The surface this nanobody covers is a largely helical patch on Cas8b/Csh1, a type I-B CRISPR-associated protein from Thermoplasmata. Aromatic and aliphatic side chains make up much of the patch, with charged and polar residues around them.

The target sequence, which may be one domain of the protein: MEKQESRIESVKKFLDEYSVAFDAPAKKAVFLTGVLTKFLLDIQYVNRGSTPFRTKLHGLKLDEIRVKKLLPEIIEKLREYKSGYPWLEEITSQYLIEADNSGWNLSKDEISYYFTLGLNLGGIFKEKEENNEERGEEK

The starting nanobody: EVQLVESGGGLVQAGGSLRLSCVASGITLSKTLMAWYRQPPGNERDWVATIYRDDIVYADSVKGRFTVSRDNAKNTLYLQMNSLEPEDTATYYCWDFKSQIWGQGTLVTVSS

Predicted starting complex, target first:
């Protein structure tokens, strides 16, 4: 409970810090779907030495319909590895609902941009141990 | 006005090391999301690593070989590249997410 609220708040703080880039619920939803995709790809790599889900994504331009279908597929695939990120899945779903209510108004290029941004940056939201063993080097 | 200037590129033999620098002005590096990208000859830019506050994430192809660090007093971002391979040959760019500004790039050539 407290851990989930802290992680949700960390995501909201990031999105607020860059509110110009994330000025619509659809941008937030696509970005966080990309983050969840990164988490799935990392788990696949650890378990299989390969990332079959990445191959599924190859060459496709995402649109509103595909993003909405992708999220439940990611969640289901995570369950196959006995994994899940309910805190991130919930906030992503909330932004999807907001996007539908307000209208997406994103081009396919914009959707691809925000999804790829989530894939590349997603690791910054991974759960950390108290001693920060998985932090990168500084200086 | 944000400006990013990369340096430290050059010719190095496979297995060697290089340290790239990105000197920033117009932003405070400790408060912004920065990334390293690279563009191999004749190819698109590929993401290499991102730093945000104390968090650093790497592309799978460079994990364990490349290290990002920051010197806040010099407002400089570094990329330490070890165990270089010919496939690491590229022009390396730093990028500031907020401003969308790229540096001019610094060329790294890794010979076999």
């Amino acid at each position: 409970m407290e851990k989930q609220e802290s992680r949700i708040e960390s995501v909201k703080k990031f999105l607020d810090e860059y509110s110009v880039a994330f000025d619509a619920p659809a941008k937030k939803a696509v970005f966080l779907t990309g983050v969840l995709t990164k988490f799935l790809l990392d788990i696949q790599y650890v378990n299989r030495g390969s990332t079959p889900f990445r191959t599924k994504l190859h060459g496709l331009k995402l649109d509103e319909i595909r993003v909405k279908k992708l999220l439940p597929e990611i969640i289901e695939k995570l369950r196959e590895y006995k994994s899940g990120y309910p805190w991130l899945e919930e906030i992503t779903s909330q932004y999807l609902i907001e996007a539908d209510n307000s209208g997406w108004n994103l081009s396919k290029d914009e959707i691809s941009y925000y999804f790829t941004l989530g894939l590349n940056l997603g690791g910054i939201f991974k759960e950390k141990e108290e001693n920060n063993e998985e932090r990168g080097e500084e200086k | 006005e944000v400006q990013l200037v990369e340096s430290g590129g050059g010719l190095v033999q496979a297995g060697g090391s290089l340290r790239l620098s990105c000197v920033a002005s117009g932003i405070t590096l400790s408060k912004t999301l920065m990334a390293w990208y690279r563009q191999p000859p004749g190819n698109e830019r590929d993401w290499v690593a991102t730093i945000y506050r104390d968090d650093i994430v790497y592309a799978d192809s460079v994990k364990g070989r490349f290290t990002v660090s920051r010197d806040n007093a010099k407002n400089t971002l570094y990329l330490q590249m070890n165990s270089l391979e010919p496939e690491d040959t590229a022009t390396y760019y730093c990028w500031d997410f907020k401003s969308q500004i790229w540096g001019q790039g610094t060329l790294v050539t890794v010979s076999s």

Residues are numbered sequentially along each chain, without an antibody numbering scheme. Structures and outcomes alike are computed rather than measured, with each mutation's effect read from how a structure prediction model rates the interface. Each mutant is built on, and compared with, the best design so far, called the template.

The first mutant is L33F, in CDR1. The binder's Leu33 rests against the target's Phe14 and Leu121, and its backbone hydrogen-bonds to Tyr18. Computed binding goes down sharply. The model cannot place this mutant with confidence, so there are no new contacts to read, but an aromatic ring may be too bulky for the space leucine fills.

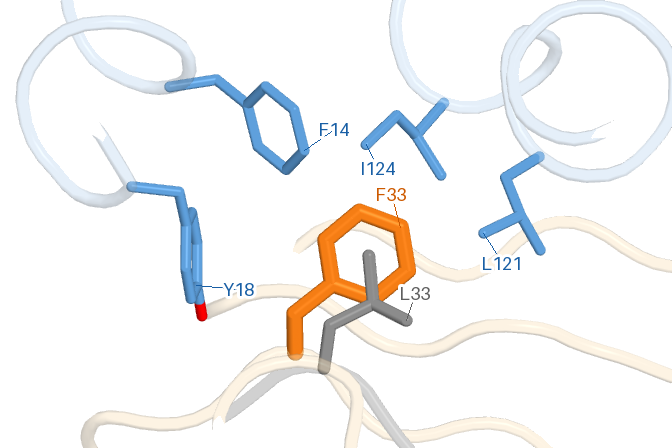
L33F beside target Phe14, Tyr18, Leu121 and Ile124, with the old side chain gray, the new one orange and the target's residues blue. Here and below, any dashes link polar atoms that lie close in one sampled model; a bond that most other predictions lack is treated as absent in the text.

Y52D moves to CDR2, where the binder's Tyr52 lies against the target's Phe14, Glu17, Tyr18 and Ile124 and hydrogen-bonds to Glu17. The result is a large predicted loss, with no reliable binding mode. Aspartate gives up the ring's broad surface and would put a negative charge near Glu17, and either could be costly.

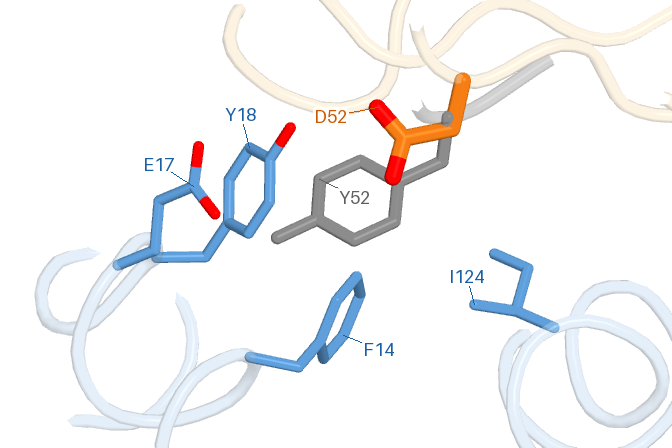
Position 52 in Y52D, with target Phe14, Glu17, Tyr18 and Ile124.

Y52F keeps that ring and removes only the hydroxyl. By the model, this mutant is far less likely to bind, and its placement is uncertain. Because so little has changed, the result suggests that the hydrogen bond to the target's Glu17 matters in its own right.

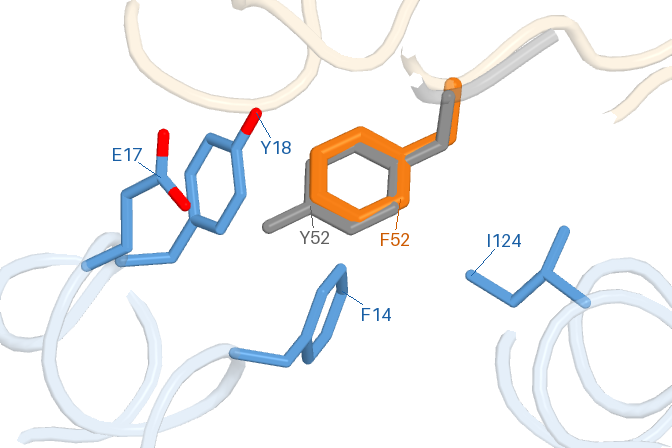
Y52F among target Phe14, Glu17, Tyr18 and Ile124.

L33F/D55W pairs the phenylalanine at 33 with a CDR2 mutation. In the template, the binder's Asp55 touches the target's Ile124 and forms a salt bridge with Lys128. The pair is far inferior by the score and yields no dependable complex. L33F alone already does this, so little can be learned about tryptophan at 55.

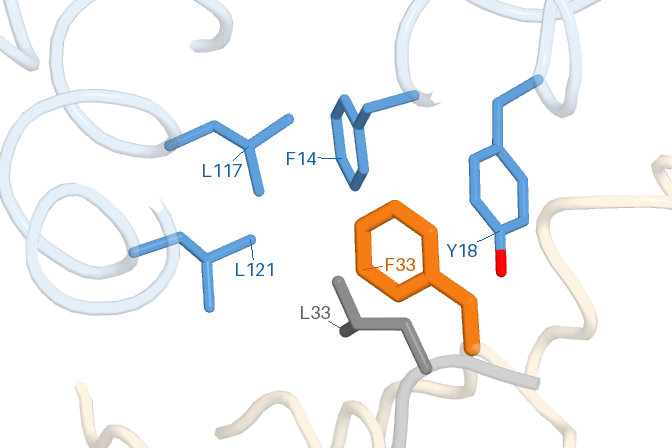
The L33F half of the pair, with target Phe14, Tyr18, Leu117 and Leu121.

L33D/I56T makes two binder positions more polar: Leu33, against the target's Phe14 and Leu121, and Ile56, which only grazes Glu137. It is predicted to impair binding severely, and the model settles on no clear arrangement. A carboxylate is expensive to bury among nonpolar groups, which makes Asp33 the likelier cause, though the two mutations are not separated.

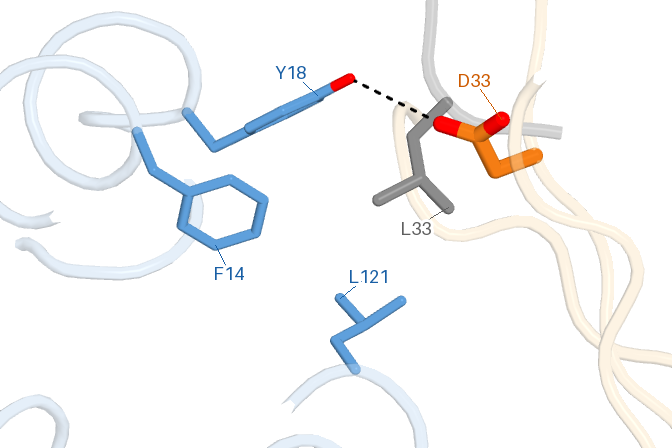
L33D facing target Phe14, Tyr18 and Leu121.

D55Q/K98M removes two charges from the binder. Asp55 pairs with the target's Lys128, and Lys98, in CDR3, leans on Tyr18. Computed binding goes down. Gln55 still touches Ile124 and hydrogen-bonds to its backbone, though the salt bridge is gone, while Met98 keeps the contact with Tyr18. These modest changes do not show which mutation is responsible.

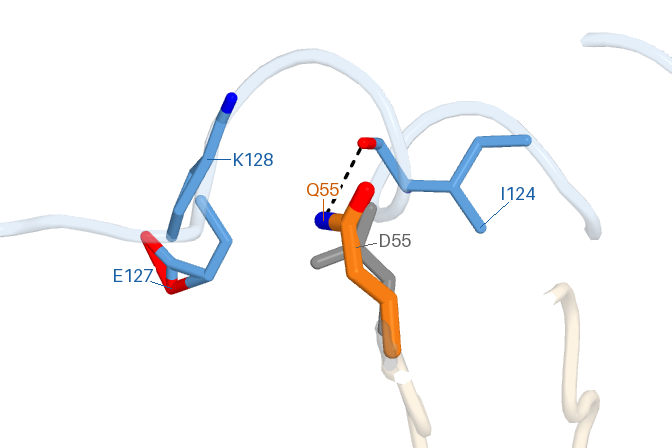
D55Q near target Ile124, Glu127 and Lys128.

In T32F/W95F, the binder's Thr32 starts out just brushing the target's Tyr18, and Trp95, in CDR3, sits against Leu117. The predicted loss is large, and no trustworthy complex emerges. A ring at 32 could crowd the interface, a smaller ring at 95 could leave a gap, or both could happen.

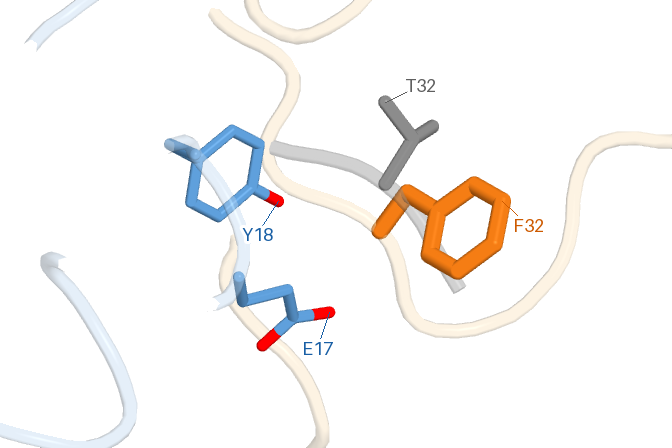
T32F with target Glu17 and Tyr18.

T50N changes a CDR2 threonine that contacts the target's Leu121. The model finds the mutant much less likely to bind and cannot dock it convincingly. Both residues are small and polar, but asparagine lacks threonine's branching and methyl group, which probably suit a leucine neighbor better than an amide does.

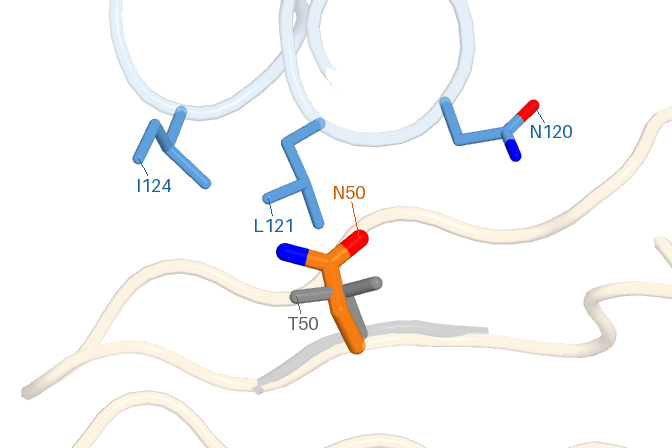
T50N next to target Asn120, Leu121 and Ile124.

Y52R/F97W alters two well-connected binder residues. Tyr52 has its ring contacts and its bond to the target's Glu17, while Phe97, in CDR3, touches Tyr18, Ala21, Phe22 and Leu117. By the score the mutant is greatly inferior, with its position on the target unresolved. Either mutation could disturb the nonpolar packing.

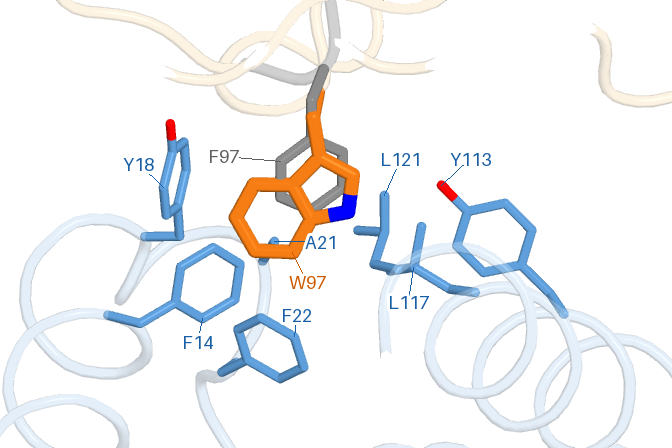
F97W amid target Phe14, Tyr18, Ala21, Phe22, Tyr113, Leu117 and Leu121.

Y52R on its own replaces the same tyrosine and leaves Phe97 in place. Computed binding falls steeply, again without a credible complex. Arginine could in principle pair with the target's Glu17, but this site seems to need a ring and a hydroxyl together. Since Y52R is enough to produce a large loss, the effect of F97W remains unknown.

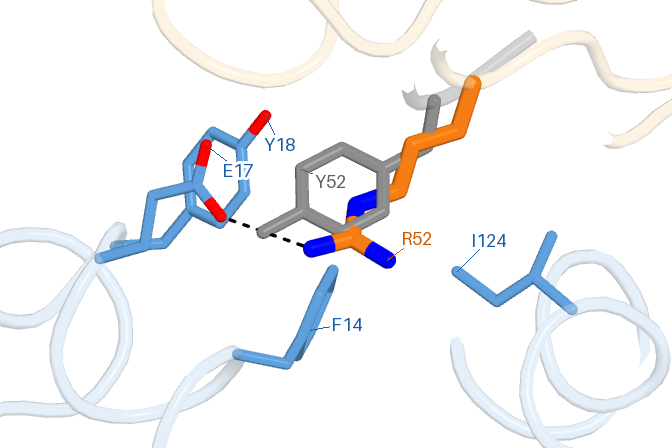
Y52R alongside target Phe14, Glu17, Tyr18 and Ile124.

L33W puts the largest side chain where the binder's leucine meets the target's Phe14 and Leu121. This is predicted to impair binding heavily, and the model offers no firm placement. Together with L33F, it suggests that the space is limited and that extra hydrophobic bulk is no help.

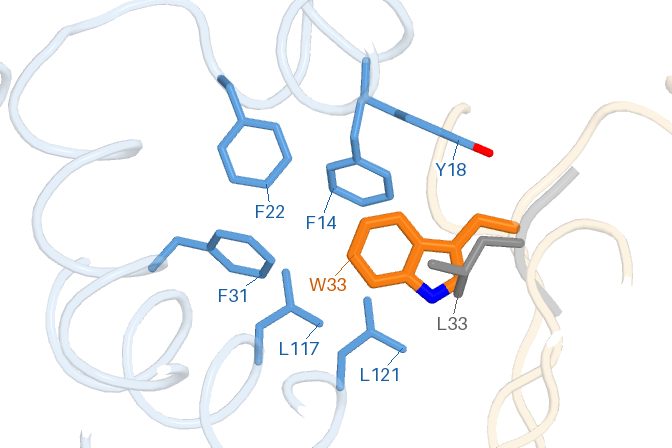
L33W with target Phe14, Tyr18, Phe22, Phe31, Leu117 and Leu121.

V57D/F97L changes the binder's Val57, a CDR2 residue resting on the target's Gly123 and Ile124, along with Phe97 and its contacts to Tyr18, Ala21, Phe22 and Leu117. The mutant is more likely to bind, by the model, and becomes the template. Asp57 stays against Gly123 and forms a salt bridge with the target's Lys38. Leu97 keeps Tyr18 and reaches Phe14 in place of the other partners. Elsewhere, the binder's Gln100 picks up Ala21, and Tyr52 no longer packs against Glu17, although their hydrogen bond remains. The new charge pair and the refitted side chain at 97 are both plausible sources of the gain, and neither is tested alone.

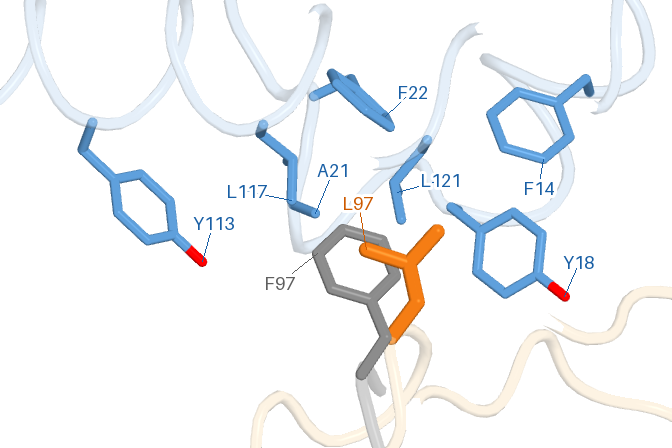
F97L and target Phe14, Tyr18, Ala21, Phe22, Tyr113, Leu117 and Leu121.

L33F is now made on the V57D/F97L template, where Leu33 still touches the target's Phe14 and Leu121. It brings a large predicted loss. This time the complex can be read: Phe33 keeps leucine's contacts, including the backbone hydrogen bond, and adds packing against Tyr18 and Ile124. However, the binder's Gln100 loses both Ala21 and its hydrogen bond to Tyr113. The ring may gain its local contacts by wedging another part of the interface open.

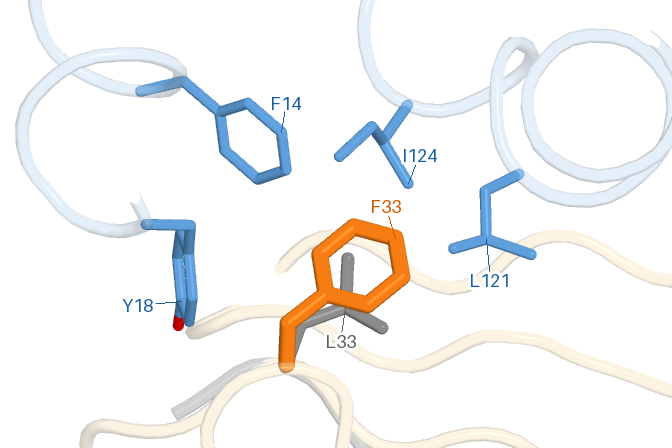
L33F on the V57D/F97L template, with target Phe14, Tyr18, Leu121 and Ile124.

W95N swaps the binder's tryptophan, which covers the target's Leu117, for a small amide. The mutant is far inferior by the score. Asn95 makes only a glancing contact with Tyr113, and the nanobody shifts on the target. The binder's Leu97 picks up Ala21 and Leu117, but Tyr52 loses Phe14, Tyr18 and its bond to Glu17, and framework Glu44 comes near the like-charged target Asp109. The tryptophan appears to help set the seating of the whole binder.

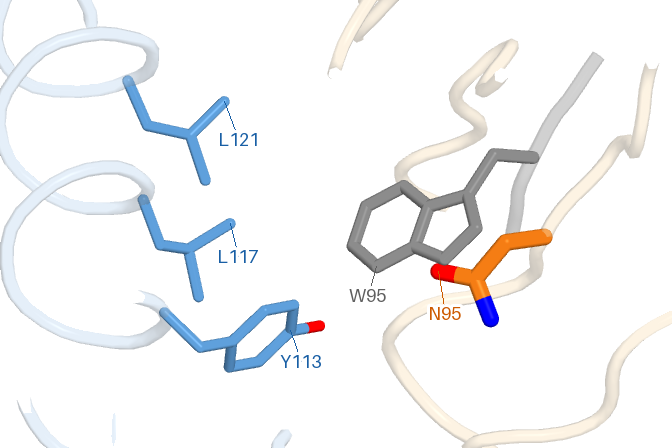
W95N with target Tyr113, Leu117 and Leu121.

D55K reverses the charge of the binder residue that forms a salt bridge with the target's Lys128. Computed binding goes up, and Lys55 joins the template. The lysine lies against Ile124 and hydrogen-bonds to its backbone, while the binder's Gln100 gives up Ala21. The old salt bridge is evidently dispensable here, perhaps because exposed charge pairs often contribute little. Gln55 made the same contacts with Ile124 in a mutant that lost ground, though with K98M and on an earlier template, so those contacts may not be the whole explanation.

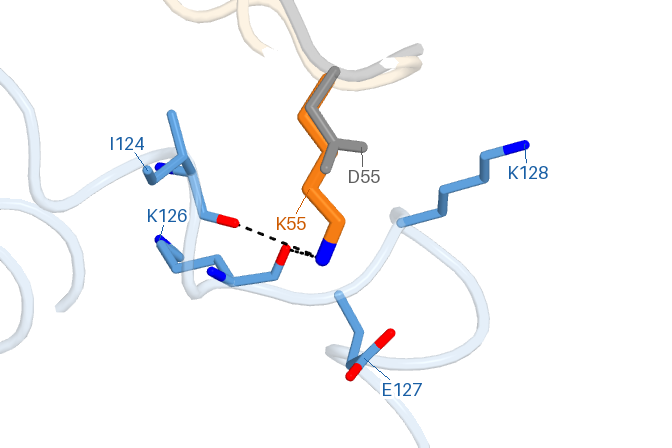
D55K by target Ile124, Lys126, Glu127 and Lys128.

L29V/T32N changes two CDR1 residues. The binder's Leu29 has no consistent contact with the target, and Thr32 only skims Tyr18. The pair is predicted to improve binding and is carried forward. Val29 and Asn32 engage the target no more than their predecessors, but the binder's Leu97 now also reaches Leu121. The direct contacts do not explain the gain, which might come from a small adjustment of the loop by either mutation.

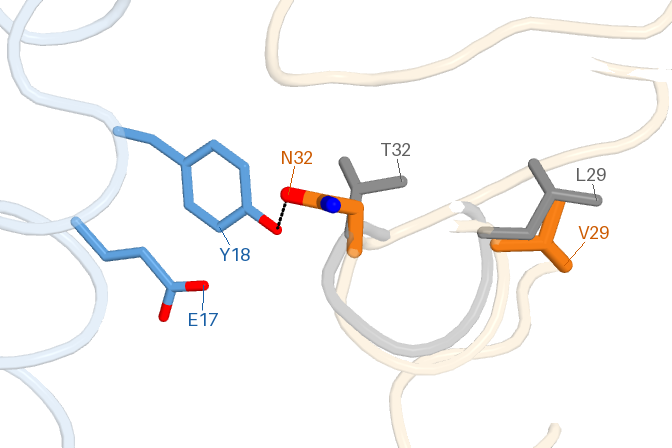
T32N and L29V, with target Glu17 and Tyr18.

I56V/L97H trims the binder's Ile56, now lightly touching the target's Glu133, and replaces Leu97, which nestles against Phe14, Tyr18 and Leu121. By the model, binding becomes far less likely, and no well-defined complex is found. A polar imidazole among those hydrophobic side chains is the more probable cause, though I56V is not tested separately.

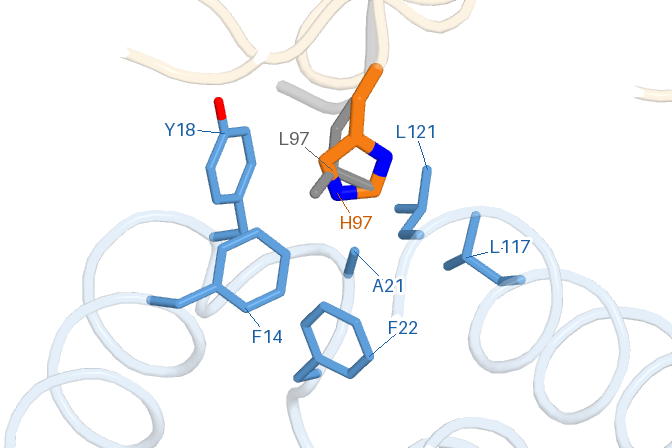
L97H among target Phe14, Tyr18, Ala21, Phe22, Leu117 and Leu121.

W95Y exchanges one aromatic for another where the binder's Trp95 now spans the target's Leu117 and Leu121. The predicted loss is large. Tyr95 hydrogen-bonds to Tyr113 but no longer covers either leucine. In the binder, Gln100 loses its own bond to Tyr113, Thr50 loses one to the backbone of Asn120, and Leu97 comes away from Phe14. As with asparagine, a smaller and more polar side chain seems unable to replace the broad indole face.

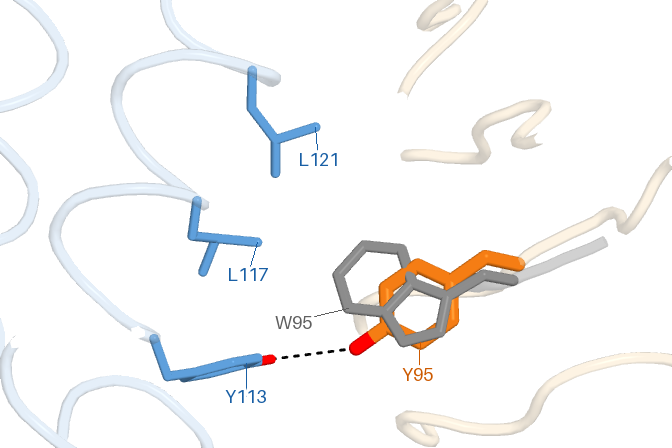
W95Y facing target Tyr113, Leu117 and Leu121.

The best design overall carries L29V/T32N/D55K/V57D/F97L. It is far superior to the starting nanobody by the score, and its interface is predicted with confidence.

Its sequence: EVQLVESGGGLVQAGGSLRLSCVASGITVSKNLMAWYRQPPGNERDWVATIYRDKIDYADSVKGRFTVSRDNAKNTLYLQMNSLEPEDTATYYCWDLKSQIWGQGTLVTVSS

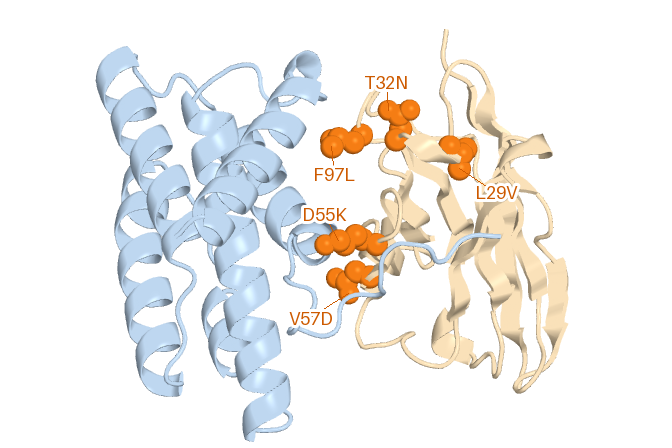
The whole final complex, with the target pale blue, the binder pale orange and the side chains that differ from the start as orange spheres.

For this target, the predictions favor a closely fitted nonpolar core over Phe14, Tyr18, Leu117, Leu121 and Ile124. On the binder, that means leucine at 33, tryptophan at 95, threonine at 50 and tyrosine at 52, whose hydroxyl appears to be needed for the target's Glu17. Position 97 suits a hydrophobic side chain, with leucine in the best design.

Around the core, the best design has polar partners for the target's rim: Arg53 with Glu17, Asp57 with Lys38, Gln100 with Tyr113, and framework Tyr37 with Asn120, on which Trp47 also rests. Lysine is preferred to aspartate at 55, beside the target's Ile124. This position and the lightly engaged part of CDR1 appear to leave room for change, although Val29 and Asn32, like Asp57 and Leu97, are supported only as a pair.

The predictions argue against aromatic bulk at 33, smaller side chains at 95, an amide at 50 and removing either the ring or the hydroxyl at 52. Less directly, they warn against charged or polar groups at 33 and 97. A new contact in the core is no sign of progress when it costs established contacts elsewhere.